# An antibody Fv against a DUF2442 domain-containing protein

The target is a DUF2442 domain-containing protein from Acidobacteriota.

Target sequence (residues cited without a prefix): MIKIIEARALSPYRLYVKFSDGEEGEIDLSALAGQGVFAAWNDPEFFKRVHISSTGRSLEWGNLIDLCADSLYMSLTGQSPQELFPKLAHEGMRA

Starting Fv (heavy chain H: and light chain L:, each numbered sequentially): VH: QVQLQQSGPELEKPGASVKISCKASGYTFTDHFINWVKQSHGKSLEWIGLIEPELGVRSYNQKFRGKATLTVDKSSSTAYMDLLSLTSEDSAVYFCARESSKDFSFDYWGSGTPVTVSS VL: DIELTQSPAIMSASPGEKVTMTCSASSSIKSVHWYQQKSGTSPKRWIYDTSKLESGVPGRFSGSGSGNSYSLTISSVEAEDDATYYCQQNTNAYITFGSGTKVEIK

The predicted pose of the binder on its target:
Amino acid sequence: MIKIIEARALSPYRLYVKFSDGEEGEIDLSALAGQGVFAAWNDPEFFKRVHISSTGRSLEWGNLIDLCADSLYMSLTGQSPQELFPKLAHEGMRA
Amino acid sequence: QVQLQQSGPELEKPGASVKISCKASGYTFTDHFINWVKQSHGKSLEWIGLIEPELGVRSYNQKFRGKATLTVDKSSSTAYMDLLSLTSEDSAVYFCARESSKDFSFDYWGSGTPVTVSS
Amino acid sequence: DIELTQSPAIMSASPGEKVTMTCSASSSIKSVHWYQQKSGTSPKRWIYDTSKLESGVPGRFSGSGSGNSYSLTISSVEAEDDATYYCQQNTNAYITFGSGTKVEIK
């Protein structure tokens, strides 16, 4: 089961993330900024307070917004852990 | 001709889980948020949460955190909602709805999925 | 959470009457959206951005308001207007719906 092990906000509306299998990269959330509920990210102090959930299975901004590890992983790599390695996805590792 | 086709009615026991699907067609799936709404007794509408399908970013009504889990499968243009640890209070009709990117109204709604929880 | 209070909960009207229903927000919001739901069907977008009519909505419907107070008016009701109308806000916070106004046509 893939987990997020590092995350930090970069300016503007970008994140650095690292996963338990060693994959890492940056993701750009600027296309969502200002849209509906994501207008909350227009406050840069709110965006900077992103944190990894206690299980490592999501990024969270307060109780308002979250981004699950699998979706984030697919965005960075273009591949689903379950699709490539179904057994590994159940156990949280990409090979 | 935007359509949101939901999975059929569910009859479940207390403590079970259910997964409701919402298959989108007639538009680019990743261009619009998908929202989920609970309607109890054919009256009140409660917003459950939303998912942005390209990146998988989510927002939940606090009341439904831990109860509902929202996911998408981009390859099939399908949104899913899992309801966990069902009780009789979860008996309702559940809708998916597409959010307009311009005004953030719900411009298209699915047909609804009735969920009945019986003991 | 921004609470939306709709009033009245239920109203009866005869064809040709003017009806107005309200949606009050617990704090100031930018706009509301209105949905019509007939028995046994899904809600339909009816009025969006406070005052814009969805395609196909009769001109007898109008929406107005700002800040904390919004309304939907039917200038001369018809039998087909028998439905429940829900207001909704979607700001940069949680999305909420009003409890609905059921319009019954005599």
């Amino acid at each position: 089961m893939i987990k997020i092990i590092e995350a930090r906000a970069l300016s503007p509306y970008r994140l650095y993330v690292k996963f338990s299998d060693g994959e890492e990269g940056e993701i750009d959330l600027s296309a969502l900024a200002g849209q509906g509920v994501f207008a909350a990210w227009n406050d840069p102090e709110f965006f900077k307070r992103v944190h990894i959930s206690s299980t490592g299975r999501s990024l969270e901004w307060g109780n308002l917004i979250d981004l699950c590890a699998d979706s984030l992983y697919m965005s960075l790599t273009g591949q689903s852990p379950q699709e490539l390695f179904p057994k590994l996805a159940h156990e949280g590792m990409r090979a | 001709q935007v359509q949101l086709q939901q999975s059929g009615p569910e009859l479940e026991k207390p403590g079970a889980s259910v997964k409701i699907s919402c298959k989108a067609s007639g538009y680019t799936f990743t261009d619009h948020f998908i929202n989920w709404v609970k309607q109890s007794h054919g009256k009140s509408l409660e917003w459950i949460g939303l998912i942005e399908p390209e990146l998988g970013v989510r927002s939940y009504n606090q009341k439904f955190r831990g109860k509902a889990t929202l996911t998408v499968d981009k390859s099939s243009s399908t949104a899913y909602m899992d309801l966990l640890s069902l009780t009789s209070e979860d008996s309702a009709v559940y809708f998916c709805a597409r959010e307009s990117s311009k005004d953030f109204s719900f411009d298209y709604w699915g047909s609804g999925t009735p969920v009945t929880v019986s003991s | 959470d921004i609470e939306l209070t709709q009033s009245p909960a239920i109203m009866s009207a005869s064809p040709g009457e003017k009806v107005t229903m309200t949606c009050s927000a617990s704090s100031s919001i930018k706009s509301v959206h209105w949905y019509q739901q007939k028995s046994g069907t899904s809600p339909k977008r009816w009025i969006y951005d406070t005052s814009k009519l969805e395609s196909g909505v009769p001109g007898r419907f109008s929406g107005s308001g700002s800040g904390n107070s919004y309304s939907l008016t039917i200038s001369s009701v018809e039998a087909e207007d028998d439905a429940t109308y829900y207001c909704q806000q979607n700001t940069n916070a949680y999305i909420t719906f009003g409890s609905g106004t059921k319009v019954e046509i005599k």

All structures and outcomes described here are model predictions, and none has been checked by experiment.

## CDR-H2 and its neighbours

The mutation H:Ser59→Leu, in CDR-H2, ranks far below the starting design. The serine rests against Val37 and hydrogen-bonds to the backbone of Leu64, whereas the variant has no reliable predicted complex. Leucine is larger and has no hydroxyl, so it probably fits poorly this close to the target's main chain.

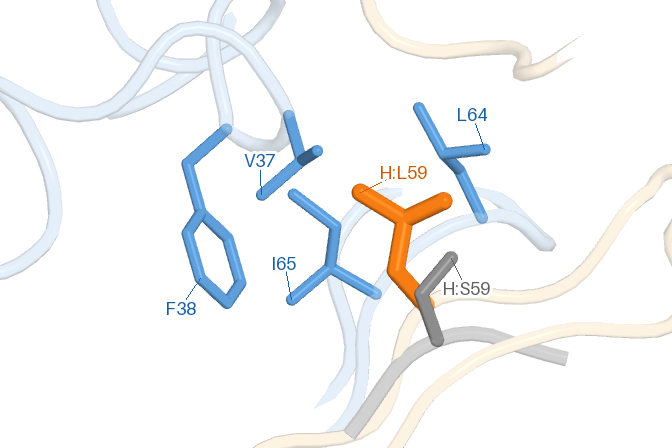
H:Ser59→Leu beside Val37, Phe38, Leu64 and Ile65, with the old side chain gray, the new one orange and target residues blue. These views use one predicted model apiece and draw its polar contacts as dashes; some don't hold up in repeat predictions, and the text doesn't count them.

H:Val57→Glu + L:Ala93→Phe also ranks far worse, with no dependable placement on the target. H:Val57 lies among Leu32, Phe38, Trp41 and Leu67, where burying a carboxylate is likely to be costly. L:Ala93, in CDR-L3, only grazes Val37 and Leu64, but may lack room for a ring. Either mutation could be responsible.

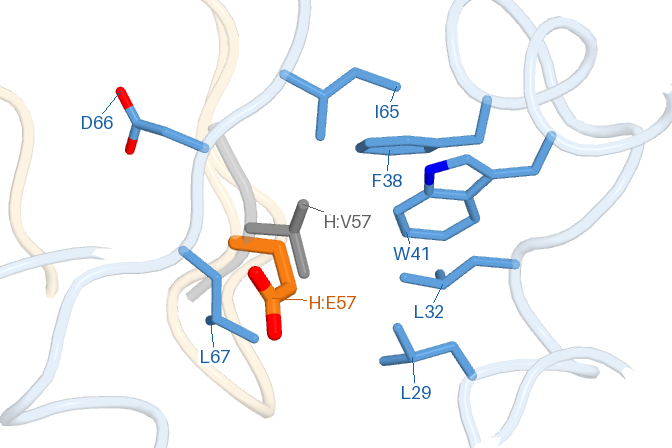
H:Val57→Glu, superposed on the earlier pose, among Leu32, Phe38, Trp41 and Leu67.

H:Leu55→Val + H:Gly56→Asp brings a large predicted loss and leaves the binding mode uncertain. H:Leu55 skims a surface that includes Ile27, Leu29 and Leu32, and valine would have less reach. H:Gly56 lies near Asp66, Leu67 and Ser71, so aspartate may add both crowding and like-charge repulsion.

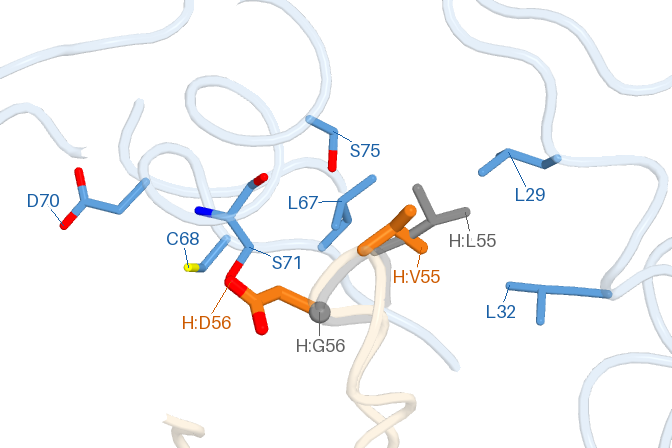
H:Leu55→Val + H:Gly56→Asp, superposed on the earlier pose, near Leu29, Leu32, Leu67 and Asp70.

With H:Leu50→Met + H:Arg58→Leu, computed binding goes down sharply, and the model cannot settle on a complex. H:Leu50 contacts Val37 and Phe38. H:Arg58 lies along Asp66, joined to it by a backbone hydrogen bond and a salt bridge. Leucine cannot form that ion pair, a plausible cause, though methionine may contribute.

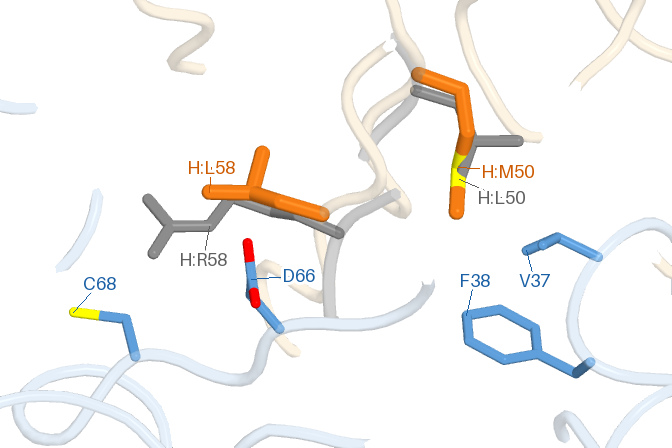
H:Leu50→Met + H:Arg58→Leu with Val37, Phe38 and Asp66.

H:Phe33→Tyr + H:Ser59→Trp ranks much lower and yields no trustworthy structure. H:Phe33, in CDR-H1, meets Leu32, Gln35 and Phe38. Since leucine alone is poorly tolerated at H:59, the bulkier tryptophan could account for the loss, leaving the effect of tyrosine's hydroxyl unknown.

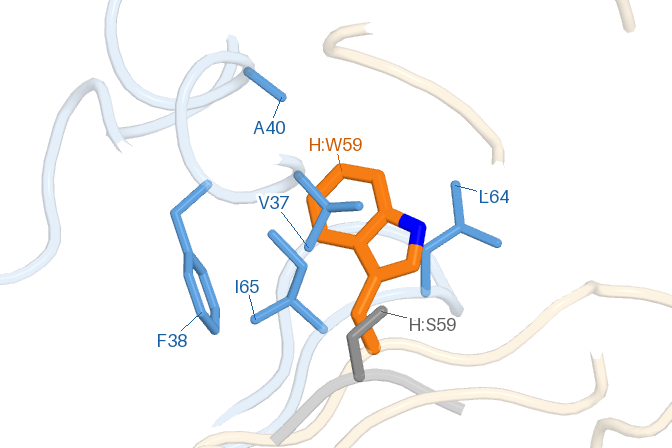
H:Ser59→Trp beside Val37, Phe38, Leu64 and Ile65.

H:Glu52→Ile + H:Phe104→Asn is another large predicted loss without a well-defined complex. H:Glu52 lies against Leu32 and Phe38, and H:Phe104, in CDR-H3, against Gln35 and Gly36. Isoleucine might seem suited to nonpolar neighbours, but its branched shape may not replace the flexible stem of glutamate. The two effects cannot be separated.

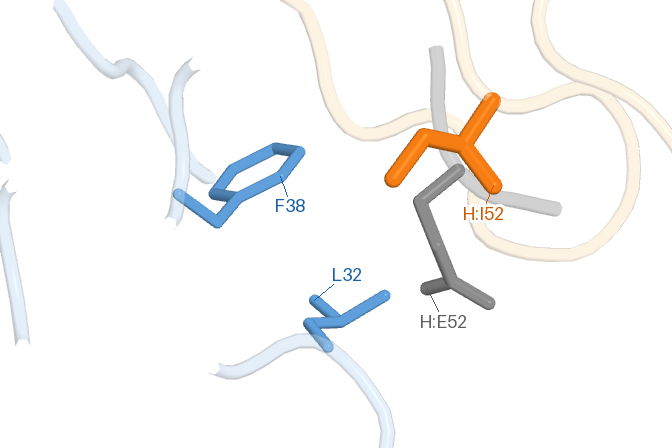
H:Glu52→Ile next to Leu32 and Phe38.

## The aromatic patch and the Leu64 strand

H:Val57→Leu ranks better and becomes the current lead. Leucine keeps valine's contacts with Phe38, Trp41 and Leu67 but gives up Leu32, while H:Phe33 loses touch with Gln35. The gain therefore does not come from additional partners. The longer nonpolar side chain may simply fit this aromatic patch more snugly.

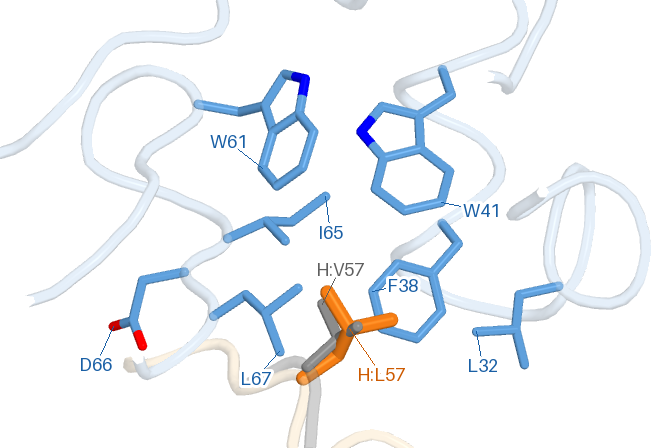
H:Val57→Leu among Leu32, Phe38, Trp41, Trp61 and Leu67.

H:Leu55→Val + H:Leu57→Lys ranks far below the current lead, and its position on the target is unresolved. Valine may fall short of Ile27, which H:Leu55 now touches. Lysine brings a charge to Phe38, Trp41 and Leu67. Together with the glutamate variant, this suggests that H:57 should stay nonpolar, although neither charge is tested alone.

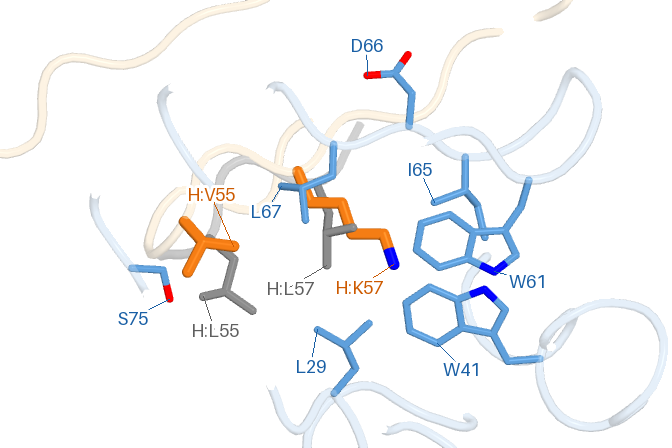
H:Leu55→Val + H:Leu57→Lys, superposed on the earlier pose, near Leu29, Trp41, Trp61 and Leu67.

H:Ser59→Thr + L:Asn92→Ser ranks worse. Threonine touches Val37, Leu64 and Ile65, and L:Ile95 gains contact with Val37, but the hydrogen bond to the Leu64 backbone disappears. L:92 stays at the fringe, near Gly36, as either residue. The added nonpolar contact apparently fails to repay the lost bond, though the light-chain mutation may share the blame.

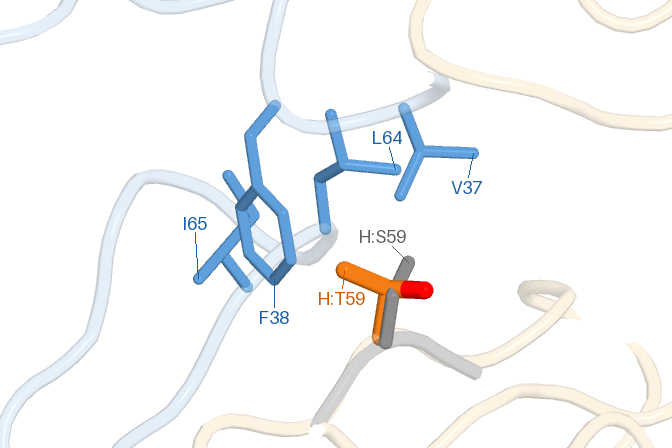
H:Ser59→Thr beside Val37, Leu64 and Ile65.

H:Leu55→Phe + L:Asn90→Phe gives a predicted gain and takes over as the current lead. H:Phe55 extends from Ile27 to Leu29 and Leu32, while L:Phe90, in CDR-L3, settles against Gly36, which asparagine only brushed. H:Phe33 regains Gln35 and H:Leu57 reaches Trp61, although the framework residue H:Arg65 loses contact with Asn63. Both rings plausibly help by covering more target surface, but their shares are unknown.

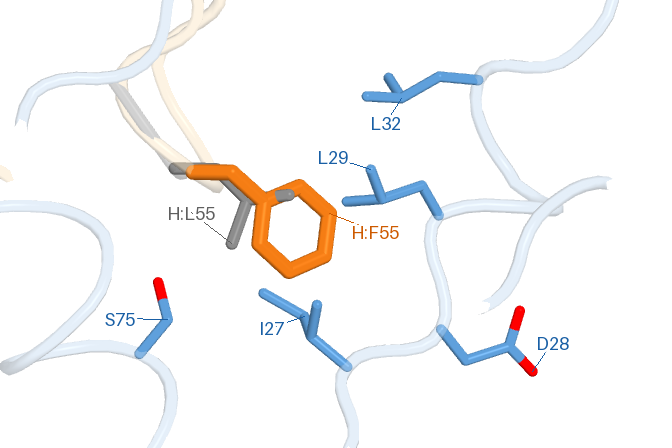
H:Leu55→Phe beside Ile27, Leu29 and Leu32.

Computed binding falls steeply with H:Arg58→Lys + L:Ala93→Pro, and no credible complex emerges. Lysine keeps the positive charge but may not reproduce arginine's geometry against Asp66. Proline could distort CDR-L3 where L:Ala93 now rests on Val37 and Leu64. This pairing leaves open whether lysine alone would serve.

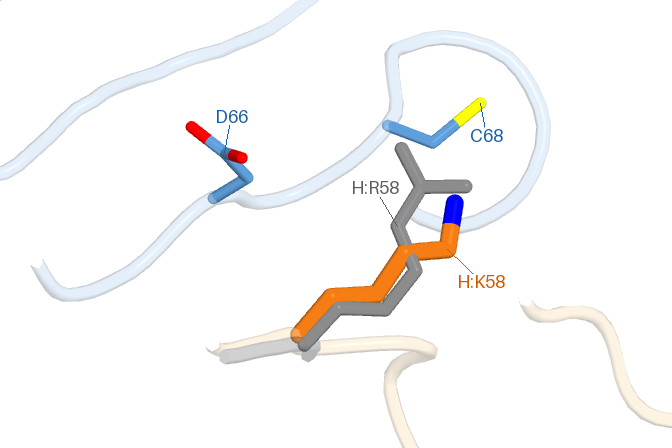
H:Arg58→Lys near Asp66 and Cys68.

H:Ser59→Glu ranks far lower, and the model no longer places the Fv with confidence. In the current lead, the serine's contribution is its hydrogen bond to the Leu64 backbone. Glutamate is longer and charged, so polarity alone seems insufficient: the site appears to need something as small as serine.

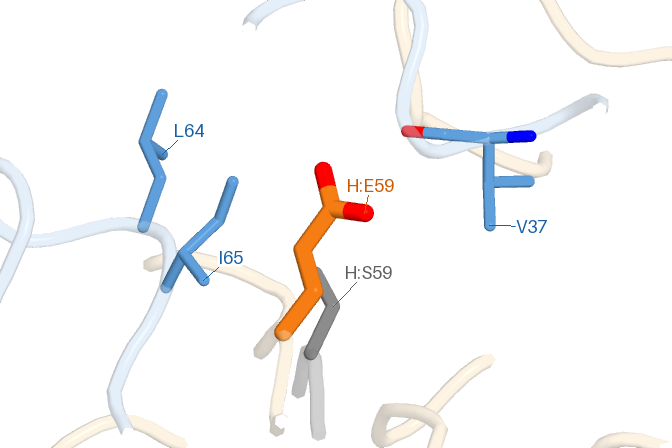
H:Ser59→Glu beside Val37, Leu64 and Ile65.

## The CDR-H2 tip and the CDR3 loops

H:Phe55→Trp + H:Gly56→Ala is a predicted loss. Tryptophan keeps Ile27 and Leu29 but exchanges Leu32 for Ser75, trading a nonpolar partner for a polar one. Alanine remains in glancing contact with Asp66, Leu67 and Ser71, and now Cys68. The larger ring may sit less well, or the loop may need glycine's conformational freedom.

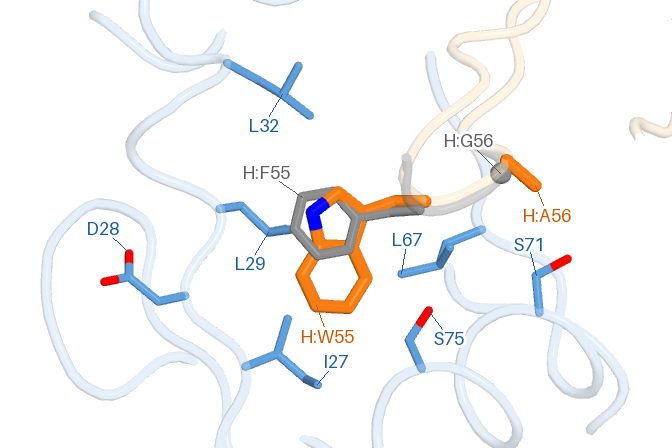
H:Phe55→Trp + H:Gly56→Ala with Ile27, Leu29, Leu32, Leu67 and Ser75.

H:Phe55→Thr + H:Glu99→Leu ranks much worse, with no reliable bound arrangement. Threonine is probably too short and polar to cover Ile27, Leu29 and Leu32, in keeping with the valine variants. H:Glu99, in CDR-H3, makes only marginal contact with Gly36, but replacing it could also disturb its own loop.

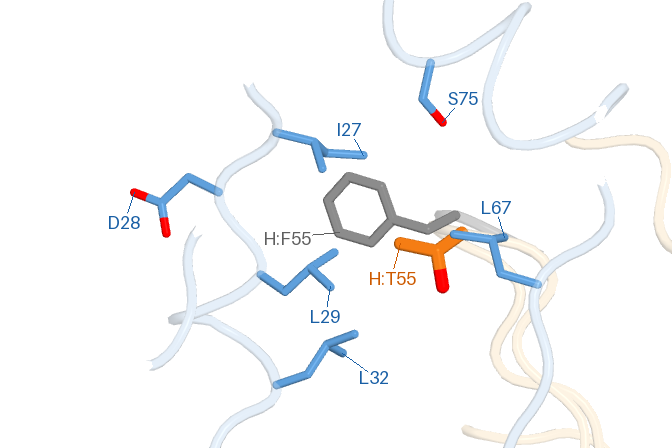
H:Phe55→Thr, superposed on the earlier pose, near Ile27, Leu29 and Leu32.

For H:Gly56→Leu + L:Ala93→Trp, the predicted loss is large and the complex ill-defined. Both mutations add bulk where a small residue lies near the target: H:Gly56 by Asp66, Leu67 and Ser71, and L:Ala93 against Val37 and Leu64. Crowding at either site is a reasonable explanation.

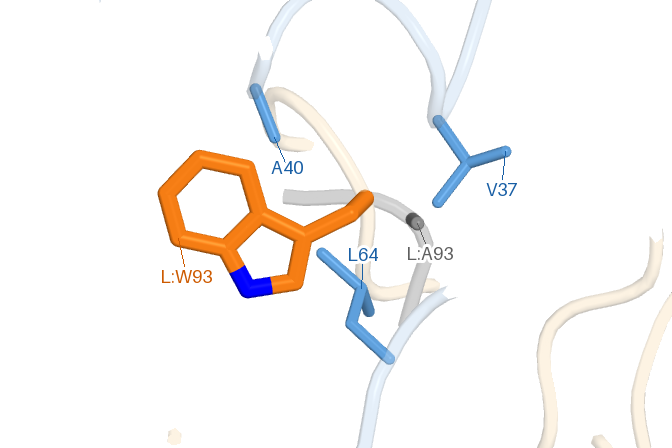
L:Ala93→Trp beside Val37, Ala40 and Leu64.

H:Phe104→Ala + L:Ala93→Ser ranks far better and becomes the current lead. H:Ala104 has no persistent target contact, whereas phenylalanine touched Gln35 and Gly36. L:Ser93 keeps Leu64 but lets go of Val37. These lost contacts do not explain the gain. Removing the ring may relieve crowding, or serine may suit CDR-L3, but neither is tested alone. The dispensability of the ring here does make H:Glu52→Ile the likelier culprit in the earlier pairing with H:Phe104→Asn.

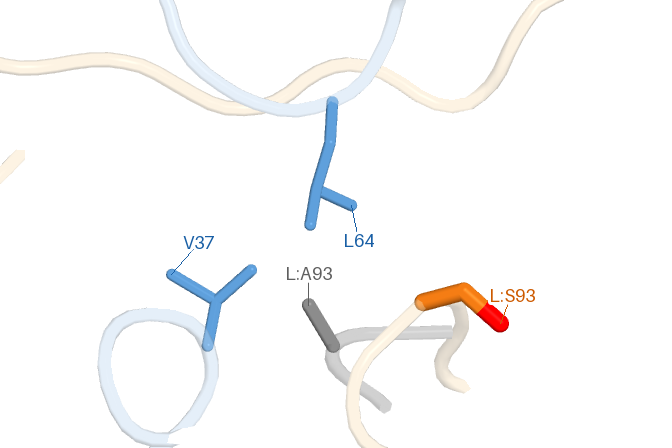
L:Ala93→Ser next to Val37 and Leu64.

L:Thr91→Ser + L:Asn92→Gly leaves the ranking essentially unchanged, so the current lead is kept. Neither original CDR-L3 residue holds a lasting contact with the target. Serine adds none, and glycine merely brushes Gly36, consistent with a peripheral role for both positions.

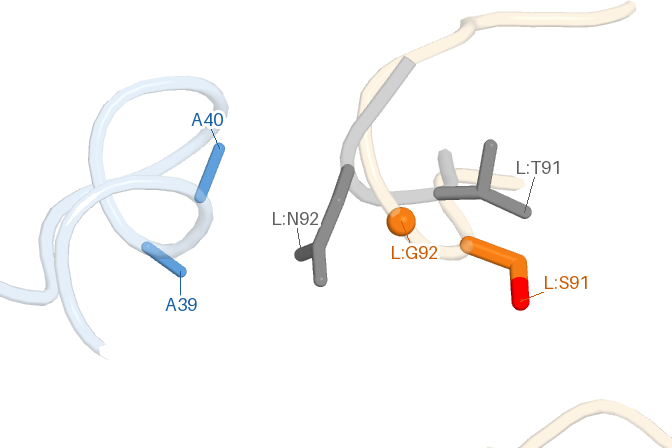
L:Thr91→Ser + L:Asn92→Gly near Ala39 and Ala40.

## The interface as a whole

The best design carries H:Leu55→Phe + H:Val57→Leu + H:Phe104→Ala + L:Asn90→Phe + L:Ala93→Ser. It ranks far above the starting design, and its interface is predicted with confidence.

Final sequence: VH: QVQLQQSGPELEKPGASVKISCKASGYTFTDHFINWVKQSHGKSLEWIGLIEPEFGLRSYNQKFRGKATLTVDKSSSTAYMDLLSLTSEDSAVYFCARESSKDASFDYWGSGTPVTVSS VL: DIELTQSPAIMSASPGEKVTMTCSASSSIKSVHWYQQKSGTSPKRWIYDTSKLESGVPGRFSGSGSGNSYSLTISSVEAEDDATYYCQQFTNSYITFGSGTKVEIK

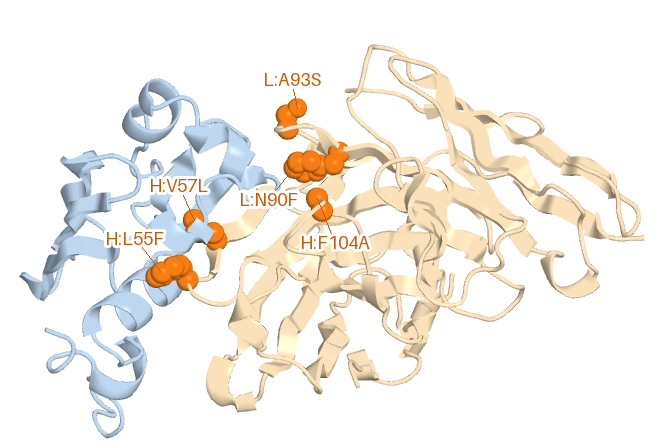
The whole final complex, with the target pale blue, the binder pale orange and the side chains that differ from the start as orange spheres.

The predictions favor a binder that covers the target's nonpolar surface with well-fitted side chains, chiefly from CDR-H2. Leucine suits H:57, against Phe38, Trp41, Trp61 and Leu67, and phenylalanine suits H:55, against Ile27, Leu29 and Leu32. H:Phe33, H:Leu50 and H:Glu52 complete the cover over Leu32, Val37 and Phe38, while L:Phe90 lies on Gly36 and Val37.

The favored polar contacts are specific. Serine at H:59 hydrogen-bonds to the Leu64 backbone, and every replacement tried ranks lower. Arginine at H:58 pairs with Asp66, which also forms a salt bridge with H:Arg65 in the final design. Small residues are preferred at H:56 (glycine) and L:93 (serine), the latter together with alanine at H:104.

The predictions argue against anything larger than serine at H:59. Less firmly, because the evidence comes from paired mutations, they disfavor charge at H:57, short branched residues or tryptophan at H:55, replacing H:Gly56 or H:Arg58, and aromatic rings or proline at L:93.